# Editing a nanobody against a LysR family substrate-binding protein

The target is the LysR family transcriptional regulator substrate-binding protein of Lactobacillus delbrueckii, possibly a single domain of it.

Target sequence: MQRYQYVLVVAEDSPLAQLDEIRIAQIKDTPLIMRHKHFLSRTSLDRLFAKTGFQPTKKLIVDNIDATLQLVRQGMGVSYLMDIAVENVPGIKAIPLVPSQRSYCYSSLGIRENFIPNEVQKQYLEILKKNQDLN

Starting nanobody, numbered sequentially along the chain: QVQLQESGGGVVGPGGSLRLACAFSGRADKFVRSAWFRQTPGEERDFVAAIMSNVWPFSYGDFVEGRFTITRDNAKNTVNLQMNFLKPEDTADYYCAAHRYGWMLIAEYYWGQGTQVTVSS

Here is the predicted structure of the unmutated complex.
Amino acid sequence: MQRYQYVLVVAEDSPLAQLDEIRIAQIKDTPLIMRHKHFLSRTSLDRLFAKTGFQPTKKLIVDNIDATLQLVRQGMGVSYLMDIAVENVPGIKAIPLVPSQRSYCYSSLGIRENFIPNEVQKQYLEILKKNQDLN
Amino acid sequence: QVQLQESGGGVVGPGGSLRLACAFSGRADKFVRSAWFRQTPGEERDFVAAIMSNVWPFSYGDFVEGRFTITRDNAKNTVNLQMNFLKPEDTADYYCAAHRYGWMLIAEYYWGQGTQVTVSS
């Protein structure tokens, strides 16, 4: 069982990169780069919005992780991803949320044989598999 | 105080081509980071393409599938999007976006007014 934490990812030259932890409302004026509604990271983020009442002023939808990281690295916005997705990514800094706003994903190394992933789950498993290969 | 103006939108048949341009003015300069997004009514803005400032790699949304090309013309201070093999699902308002760090490293985000692309079936 591996635990993955959702974190805010920013460009390393961003003023936000100096923070040890962040409240989601601190990004109110920063574009938030997000996945489509079918992705687990988006579901976790939407729960955070419901819990805190926070809504970003600008939402930008990106349909792949590599483009997401490139846009973050350029400073075009910030994103909300699992920590494993950004491990050892140059030009990016991962900032944990304050404890009351943290969210985690738990994953088994094995997938049950009768499990048939949907498109959101396929993207999720591919990210985990890719990052495990990089480790 | 970067001002962005998109142009080049219009109506085209399926399989057609359009070239969008984003002109920068005001405090715009050659280190401004830029991208194209698109939006249909009631939806969120989708990423189309960006020019990466540090190594000139191009980044595209997966839906582009090699049909679009982003380029930068530093002499004209424009960022262009060549769109080929257009499909009806490419119908949207296309927005140019830019980012820079301004005074005291405060992030500055800029958007144009958009240019409409319609691909009629």

Nothing here has been tested in an assay, and all structures and effects on binding are computed predictions.

## Round 1: M52E/H99S

With M52E/H99S, predicted affinity falls. In the starting binder, M52 in CDR2 rests against target Q70 and Q74, while H99 in CDR3 lies on target G75 and M76 and hydrogen bonds to the G75 backbone. Glutamate brings charge to the first site, and serine removes a ring from the second. The variant cannot be placed reliably, and either edit could be responsible. The starting design remains the running best.

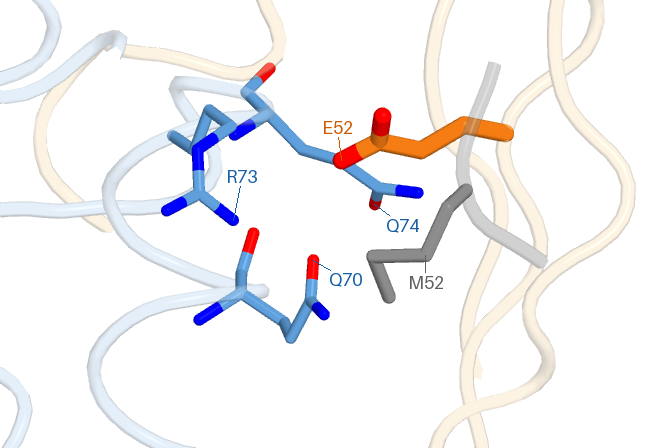
M52E near target Q70, R73 and Q74, with the variant laid onto the earlier pose, the old side chain gray, the new one orange and target residues blue. Each close-up shows one of several predicted models, with close polar atoms joined by dashes; only those that persist from model to model count as bonds in the text.

## Round 2: A50L/N54R

The CDR2 pair A50L/N54R is expected to hurt. Binder A50 only grazes target L71, and binder N54 has no lasting contact. Leucine may be too large for the alanine's space, but the variant has no dependable pose and the added arginine could also matter. Both edits are dropped.

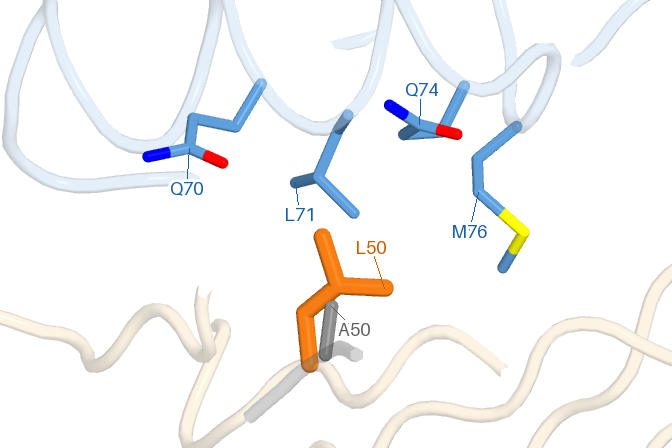
A50L beside target Q70, L71, Q74 and M76.

## Round 3: S59D/Y109K

Predicted affinity falls with S59D/Y109K, and neither edit is kept. Binder S59 in CDR2 lightly brushes target A67 and Q70, and Y109 in CDR3 packs against target P31 and M76. Proline and methionine offer a nonpolar surface that plausibly suits a ring better than a charged lysine. With no trustworthy pose, that cost cannot be separated from the aspartate's.

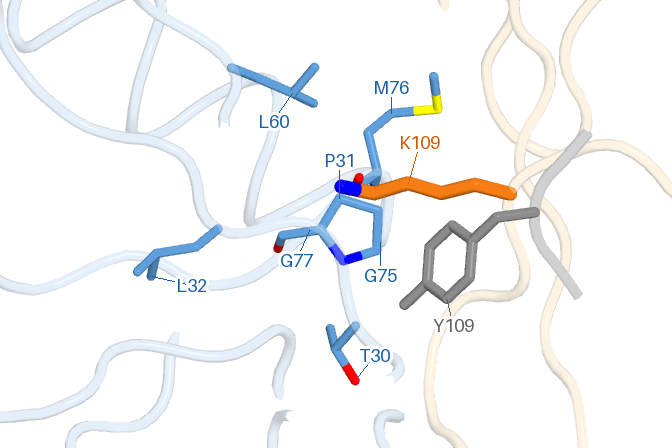
Y109K laid onto the earlier pose, near target P31, L60, G75 and M76.

## Round 4: H99S

On its own, H99S is expected to hurt, and the complex is no longer modelled with confidence. Serine is probably too short to cover target G75 and M76 or to reach the G75 backbone as histidine does. This edit could account for the result of round 1, which leaves the effect of M52E unknown. The binder keeps H99.

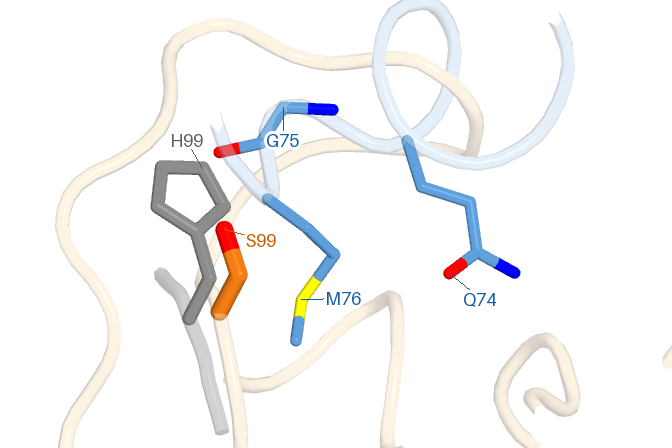
H99S laid onto the earlier pose, beside target Q74, G75 and M76.

## Round 5: W56D

W56D is expected to help, and the variant becomes the running best. Neither tryptophan nor aspartate at this CDR2 position makes steady contact with the target, so the contacts do not explain the gain. An effect on the loop's own shape is possible, but is only a guess.

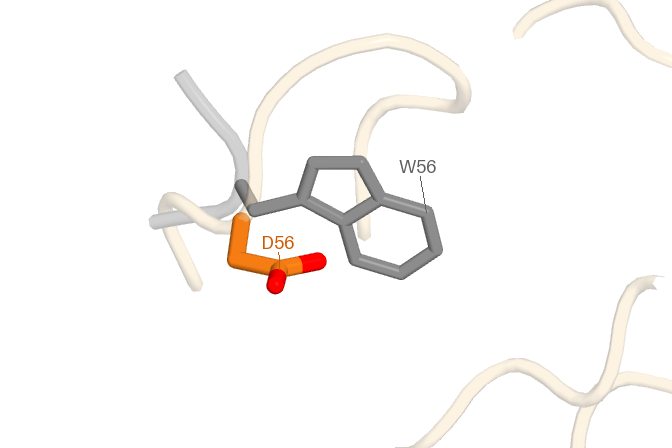
W56D, with no target residue close enough to be drawn.

## Round 6: S59T/L105F

Under S59T/L105F, predicted affinity falls sharply. In the running best, S59 sits against target A67 and Q70, and L105 in CDR3 just reaches target P15. Threonine adds a branch near the backbone and phenylalanine adds a rigid ring, so either might crowd its site. No reliable pose emerges to tell them apart, and the pair is discarded.

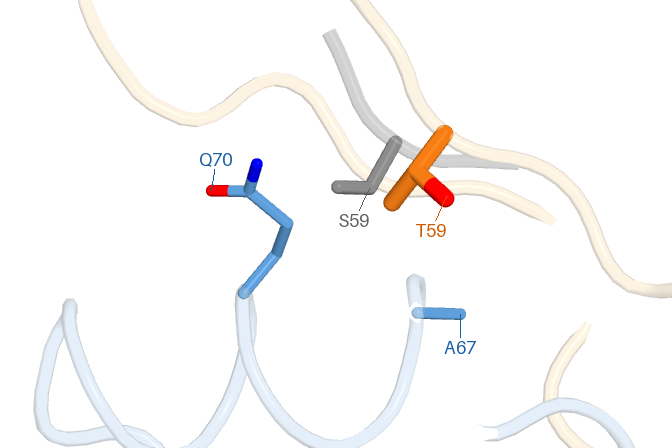
S59T beside target A67 and Q70.

## Round 7: R33Q

R33Q is expected to hurt. Binder R33 in CDR1 forms a salt bridge with target D13 and lies along target Q74. Glutamine is still polar, but it is shorter and uncharged, and the variant's placement is uncertain. The site appears to favor arginine's reach and its charged, hydrogen-bonding tip, so R33 stays.

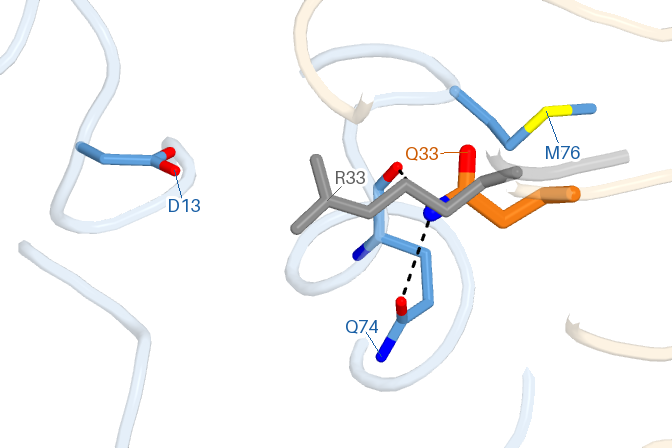
R33Q near target D13, Q74 and M76.

## Round 8: M52T/S59M

When M52T/S59M is applied, predicted affinity falls. Threonine shortens the binder side chain that leans on target Q74, while methionine lengthens the one facing target A67 and Q70. Lost packing and new crowding are both plausible, but the variant lacks a dependable pose and neither edit is tested alone. The running best is unchanged.

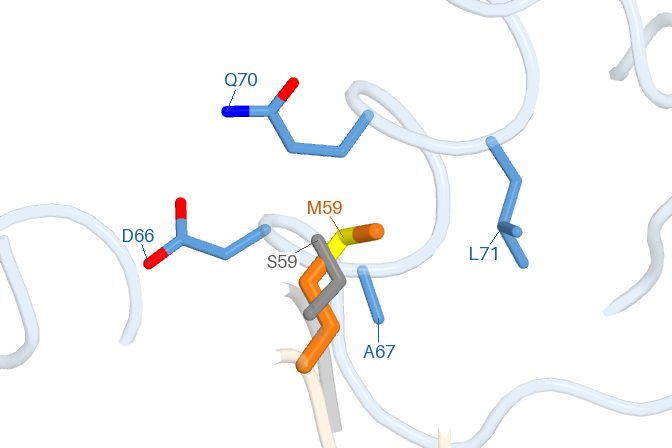
S59M among target D66, A67, Q70 and L71.

## Round 9: A107F

A107F leaves predicted affinity about level. The binder's alanine in CDR3 has no regular contact, and phenylalanine only skims target G75. Binder R33 also picks up a hydrogen bond to target Q74. The position evidently has room for a ring but little for it to lie against, and the edit is not carried forward.

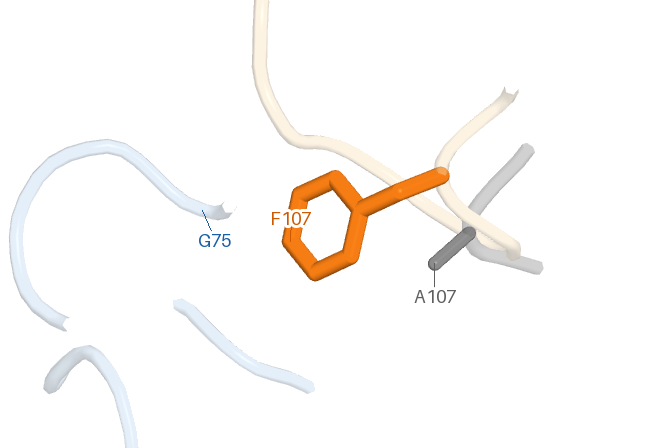
A107F near target G75.

## Round 10: Y101R/A107P

With Y101R/A107P, both in CDR3, predicted affinity rises. Binder Y101 hydrogen bonds to target D13 and packs against D13 and P15; arginine trades these contacts for a salt bridge with D13. Proline at binder position 107 makes no steady contact, like the alanine before it, though it may stiffen the loop. Binder R33 gains a hydrogen bond to target Q74. Charge pairing and loop restraint are both reasonable explanations, so neither edit takes the credit alone. Both join W56D in the running best.

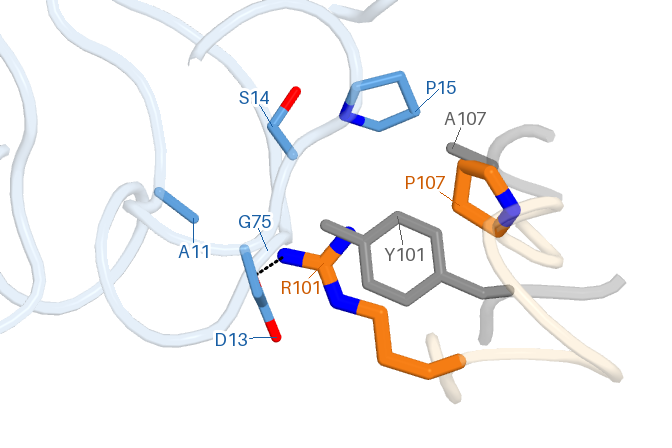
Y101R/A107P with target A11, D13, S14, P15 and G75.

## Round 11: H99S

Made on the updated running best, H99S is expected to hurt badly. Histidine here still covers target G75 and M76 and bonds to the G75 backbone, and the serine variant again has no credible placement. The neighboring CDR3 edits do not appear to make the histidine dispensable, and it is retained.

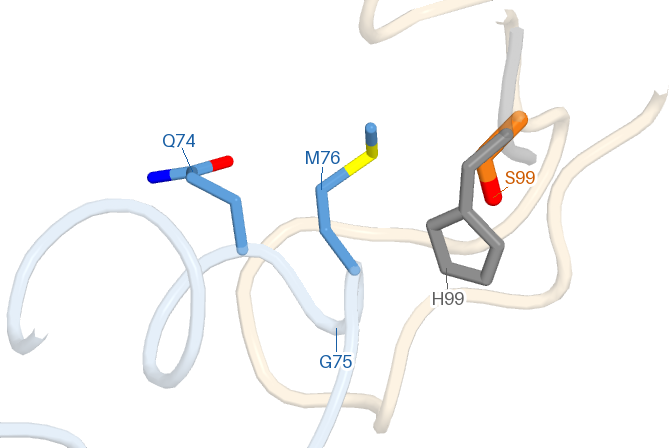
H99S on the earlier design's pose, with target Q74, G75 and M76.

## Round 12: Y109F

Predicted affinity falls steeply with Y109F. Binder Y109 now hydrogen bonds to the backbone of target G75 as well as packing against P31 and M76. Phenylalanine keeps the ring and lacks only the hydroxyl, yet the pose becomes unreliable. This suggests that the site needs a polar anchor along with a flat packing surface, a combination that lysine would not reproduce either. Tyrosine stays.

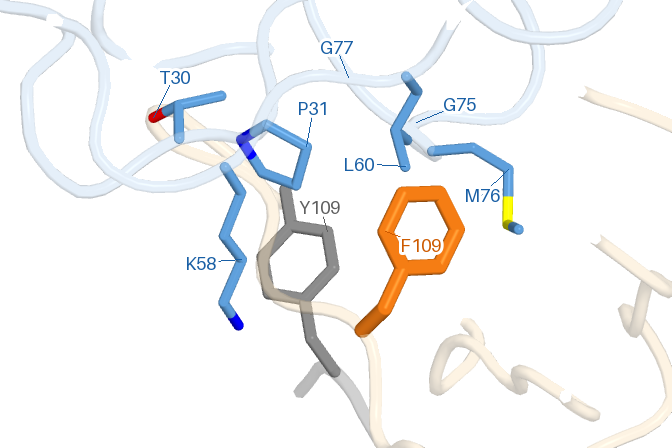
Y109F laid onto the earlier pose, near target P31, L60, G75 and M76.

## Round 13: P57M/L105F

P57M/L105F is expected to hurt considerably and is set aside. Binder P57 in CDR2 makes glancing contact with target Q70, and L105 rests on target P15. Methionine removes proline's backbone restraint, while phenylalanine adds bulk, and no convincing pose results. L105F also features in the large loss of round 6, which casts suspicion on it without isolating it.

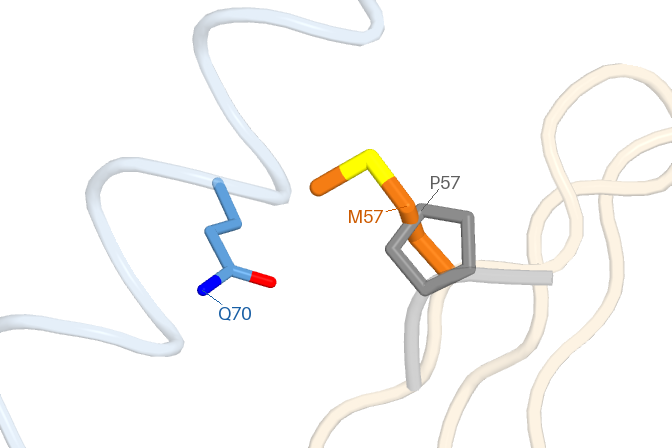
P57M beside target Q70.

## Round 14: L105V

Predicted affinity holds roughly steady with L105V. The shorter valine only brushes target P15, where leucine packs against it, and binder E44 gains a salt bridge with target K59 elsewhere. Close packing at this position seems inessential, even if a larger ring may be unwelcome. The running best keeps leucine.

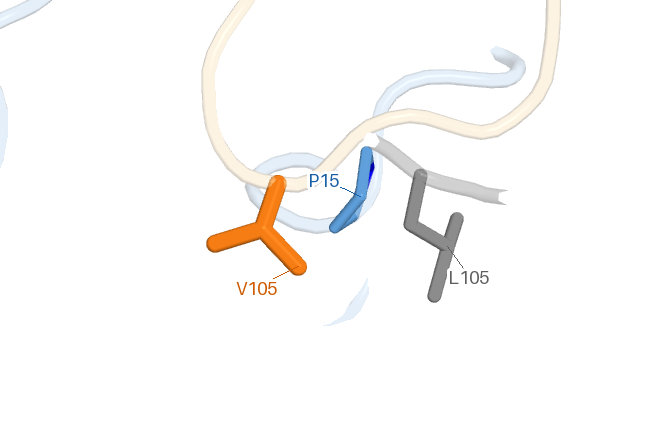
L105V beside target P15, with the old binder laid onto the new pose.

## Round 15: A50V

A50V makes predicted affinity fall a long way. Binder A50 has only slight contact with target L71, but enlarging it to valine leaves no reliable pose. Together with the leucine variant of round 2, this suggests a tight space that needs a small side chain. A light contact does not always mean there is room to grow, and alanine is kept.

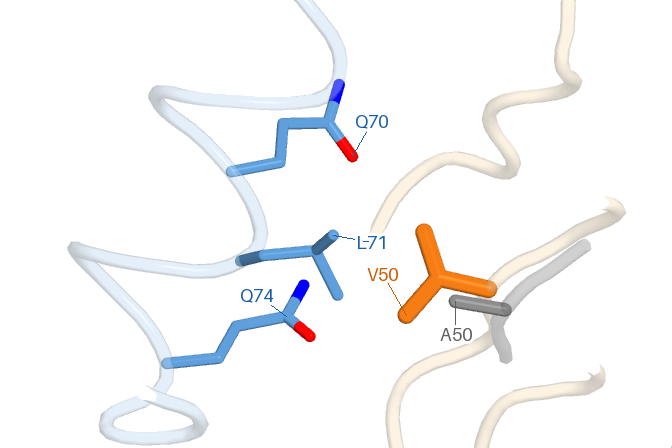
A50V beside target Q70, L71 and Q74.

## Round 16: A35Y

With A35Y, predicted affinity rises sharply. The alanine in the binder's CDR1 scarcely reaches target M76, whereas tyrosine packs against both L71 and M76. Binder framework residues F37 and W111 also come to rest on M76. The ring probably fills a gap and completes a hydrophobic cluster around the methionine.

Binder H99 loses its hydrogen bond to the target G75 backbone, so that bond appears expendable here, and the cost of H99S may owe more to lost packing. A35Y enters the running best.

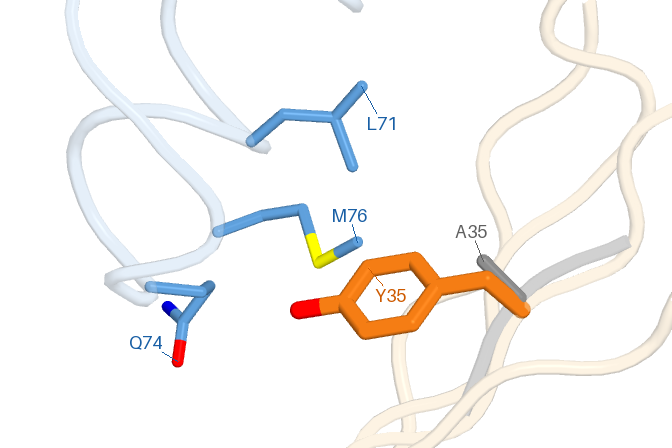
A35Y with target L71, Q74 and M76.

## Round 17: I106P

I106P is expected to help. Isoleucine at this CDR3 position has no steady partner, while proline packs against target D29. Binder W103 gains packing against target S14 and P15, although binder E44 loses its salt bridge with target R42. Consecutive prolines at binder positions 106 and 107 may hold the loop in a shape that presents W103 better. The edit is carried forward.

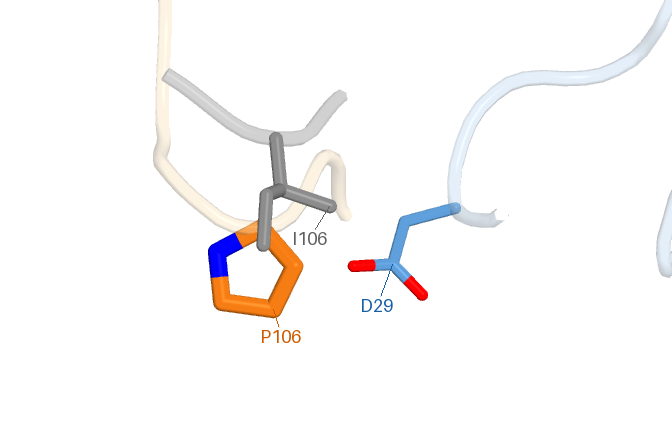
I106P beside target D29.

## Round 18: R33L

For R33L, predicted affinity falls heavily. Binder R33 packs against target Q74 and hydrogen bonds to both its side chain and its backbone. Leucine preserves the packing but cannot make those bonds, which likely explains the loss. Since glutamine is also expected to hurt, polarity alone seems insufficient without arginine's length or charge. The edit is dropped.

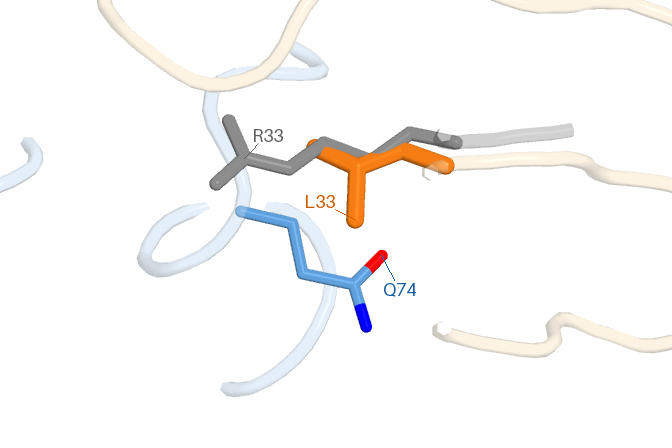
R33L beside target Q74.

## The design carrying A35Y/W56D/Y101R/I106P/A107P

The best design overall comes from round 17. Its predicted affinity is far above that of the start, and its interface is modelled with confidence.

Final sequence: QVQLQESGGGVVGPGGSLRLACAFSGRADKFVRSYWFRQTPGEERDFVAAIMSNVDPFSYGDFVEGRFTITRDNAKNTVNLQMNFLKPEDTADYYCAAHRRGWMLPPEYYWGQGTQVTVSS

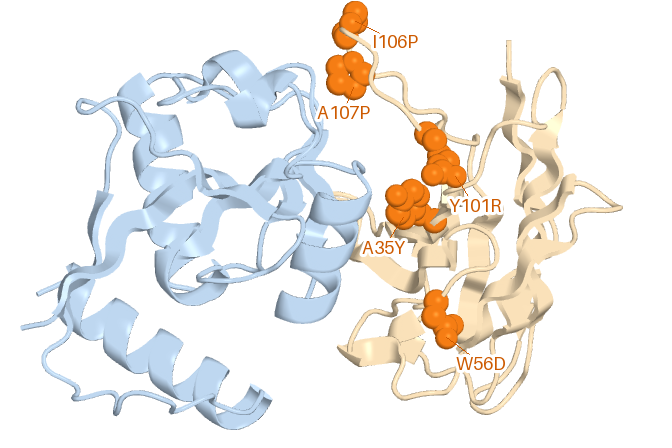
The whole final complex, with the target pale blue, the binder pale orange and the side chains that differ from the start as orange spheres.

## What this target wants from a binder

The predictions favor aromatic cover over the target's nonpolar patch of L60, L71 and M76, supplied by binder Y35, F37, F47 and W111. Beside it, binder R45 and F47 make backbone hydrogen bonds with target strand residue I61, and binder Y60, D62 and F63 engage the target loop at D63 and N64. These framework residues are never edited, so their importance is inferred from contacts alone.

Around target Q74, G75 and M76, the predictions favor specific side chains: arginine at binder position 33 for hydrogen bonding, histidine at 99 for packing, and tyrosine at 109 for both ring and hydroxyl. Binder W103 covers target D13 through P15, and the prolines at 106 and 107 may help position it. Binder D56 and R101 come from favorable rounds, but neither is a steady contact in the final model.

The predictions argue against enlarging binder A50, shrinking H99, removing the Y109 hydroxyl, or replacing R33 with a shorter, neutral residue. Edits at binder positions 52, 54, 57 and 59, and phenylalanine at 105, appear only in unfavorable pairs and warrant more tentative caution.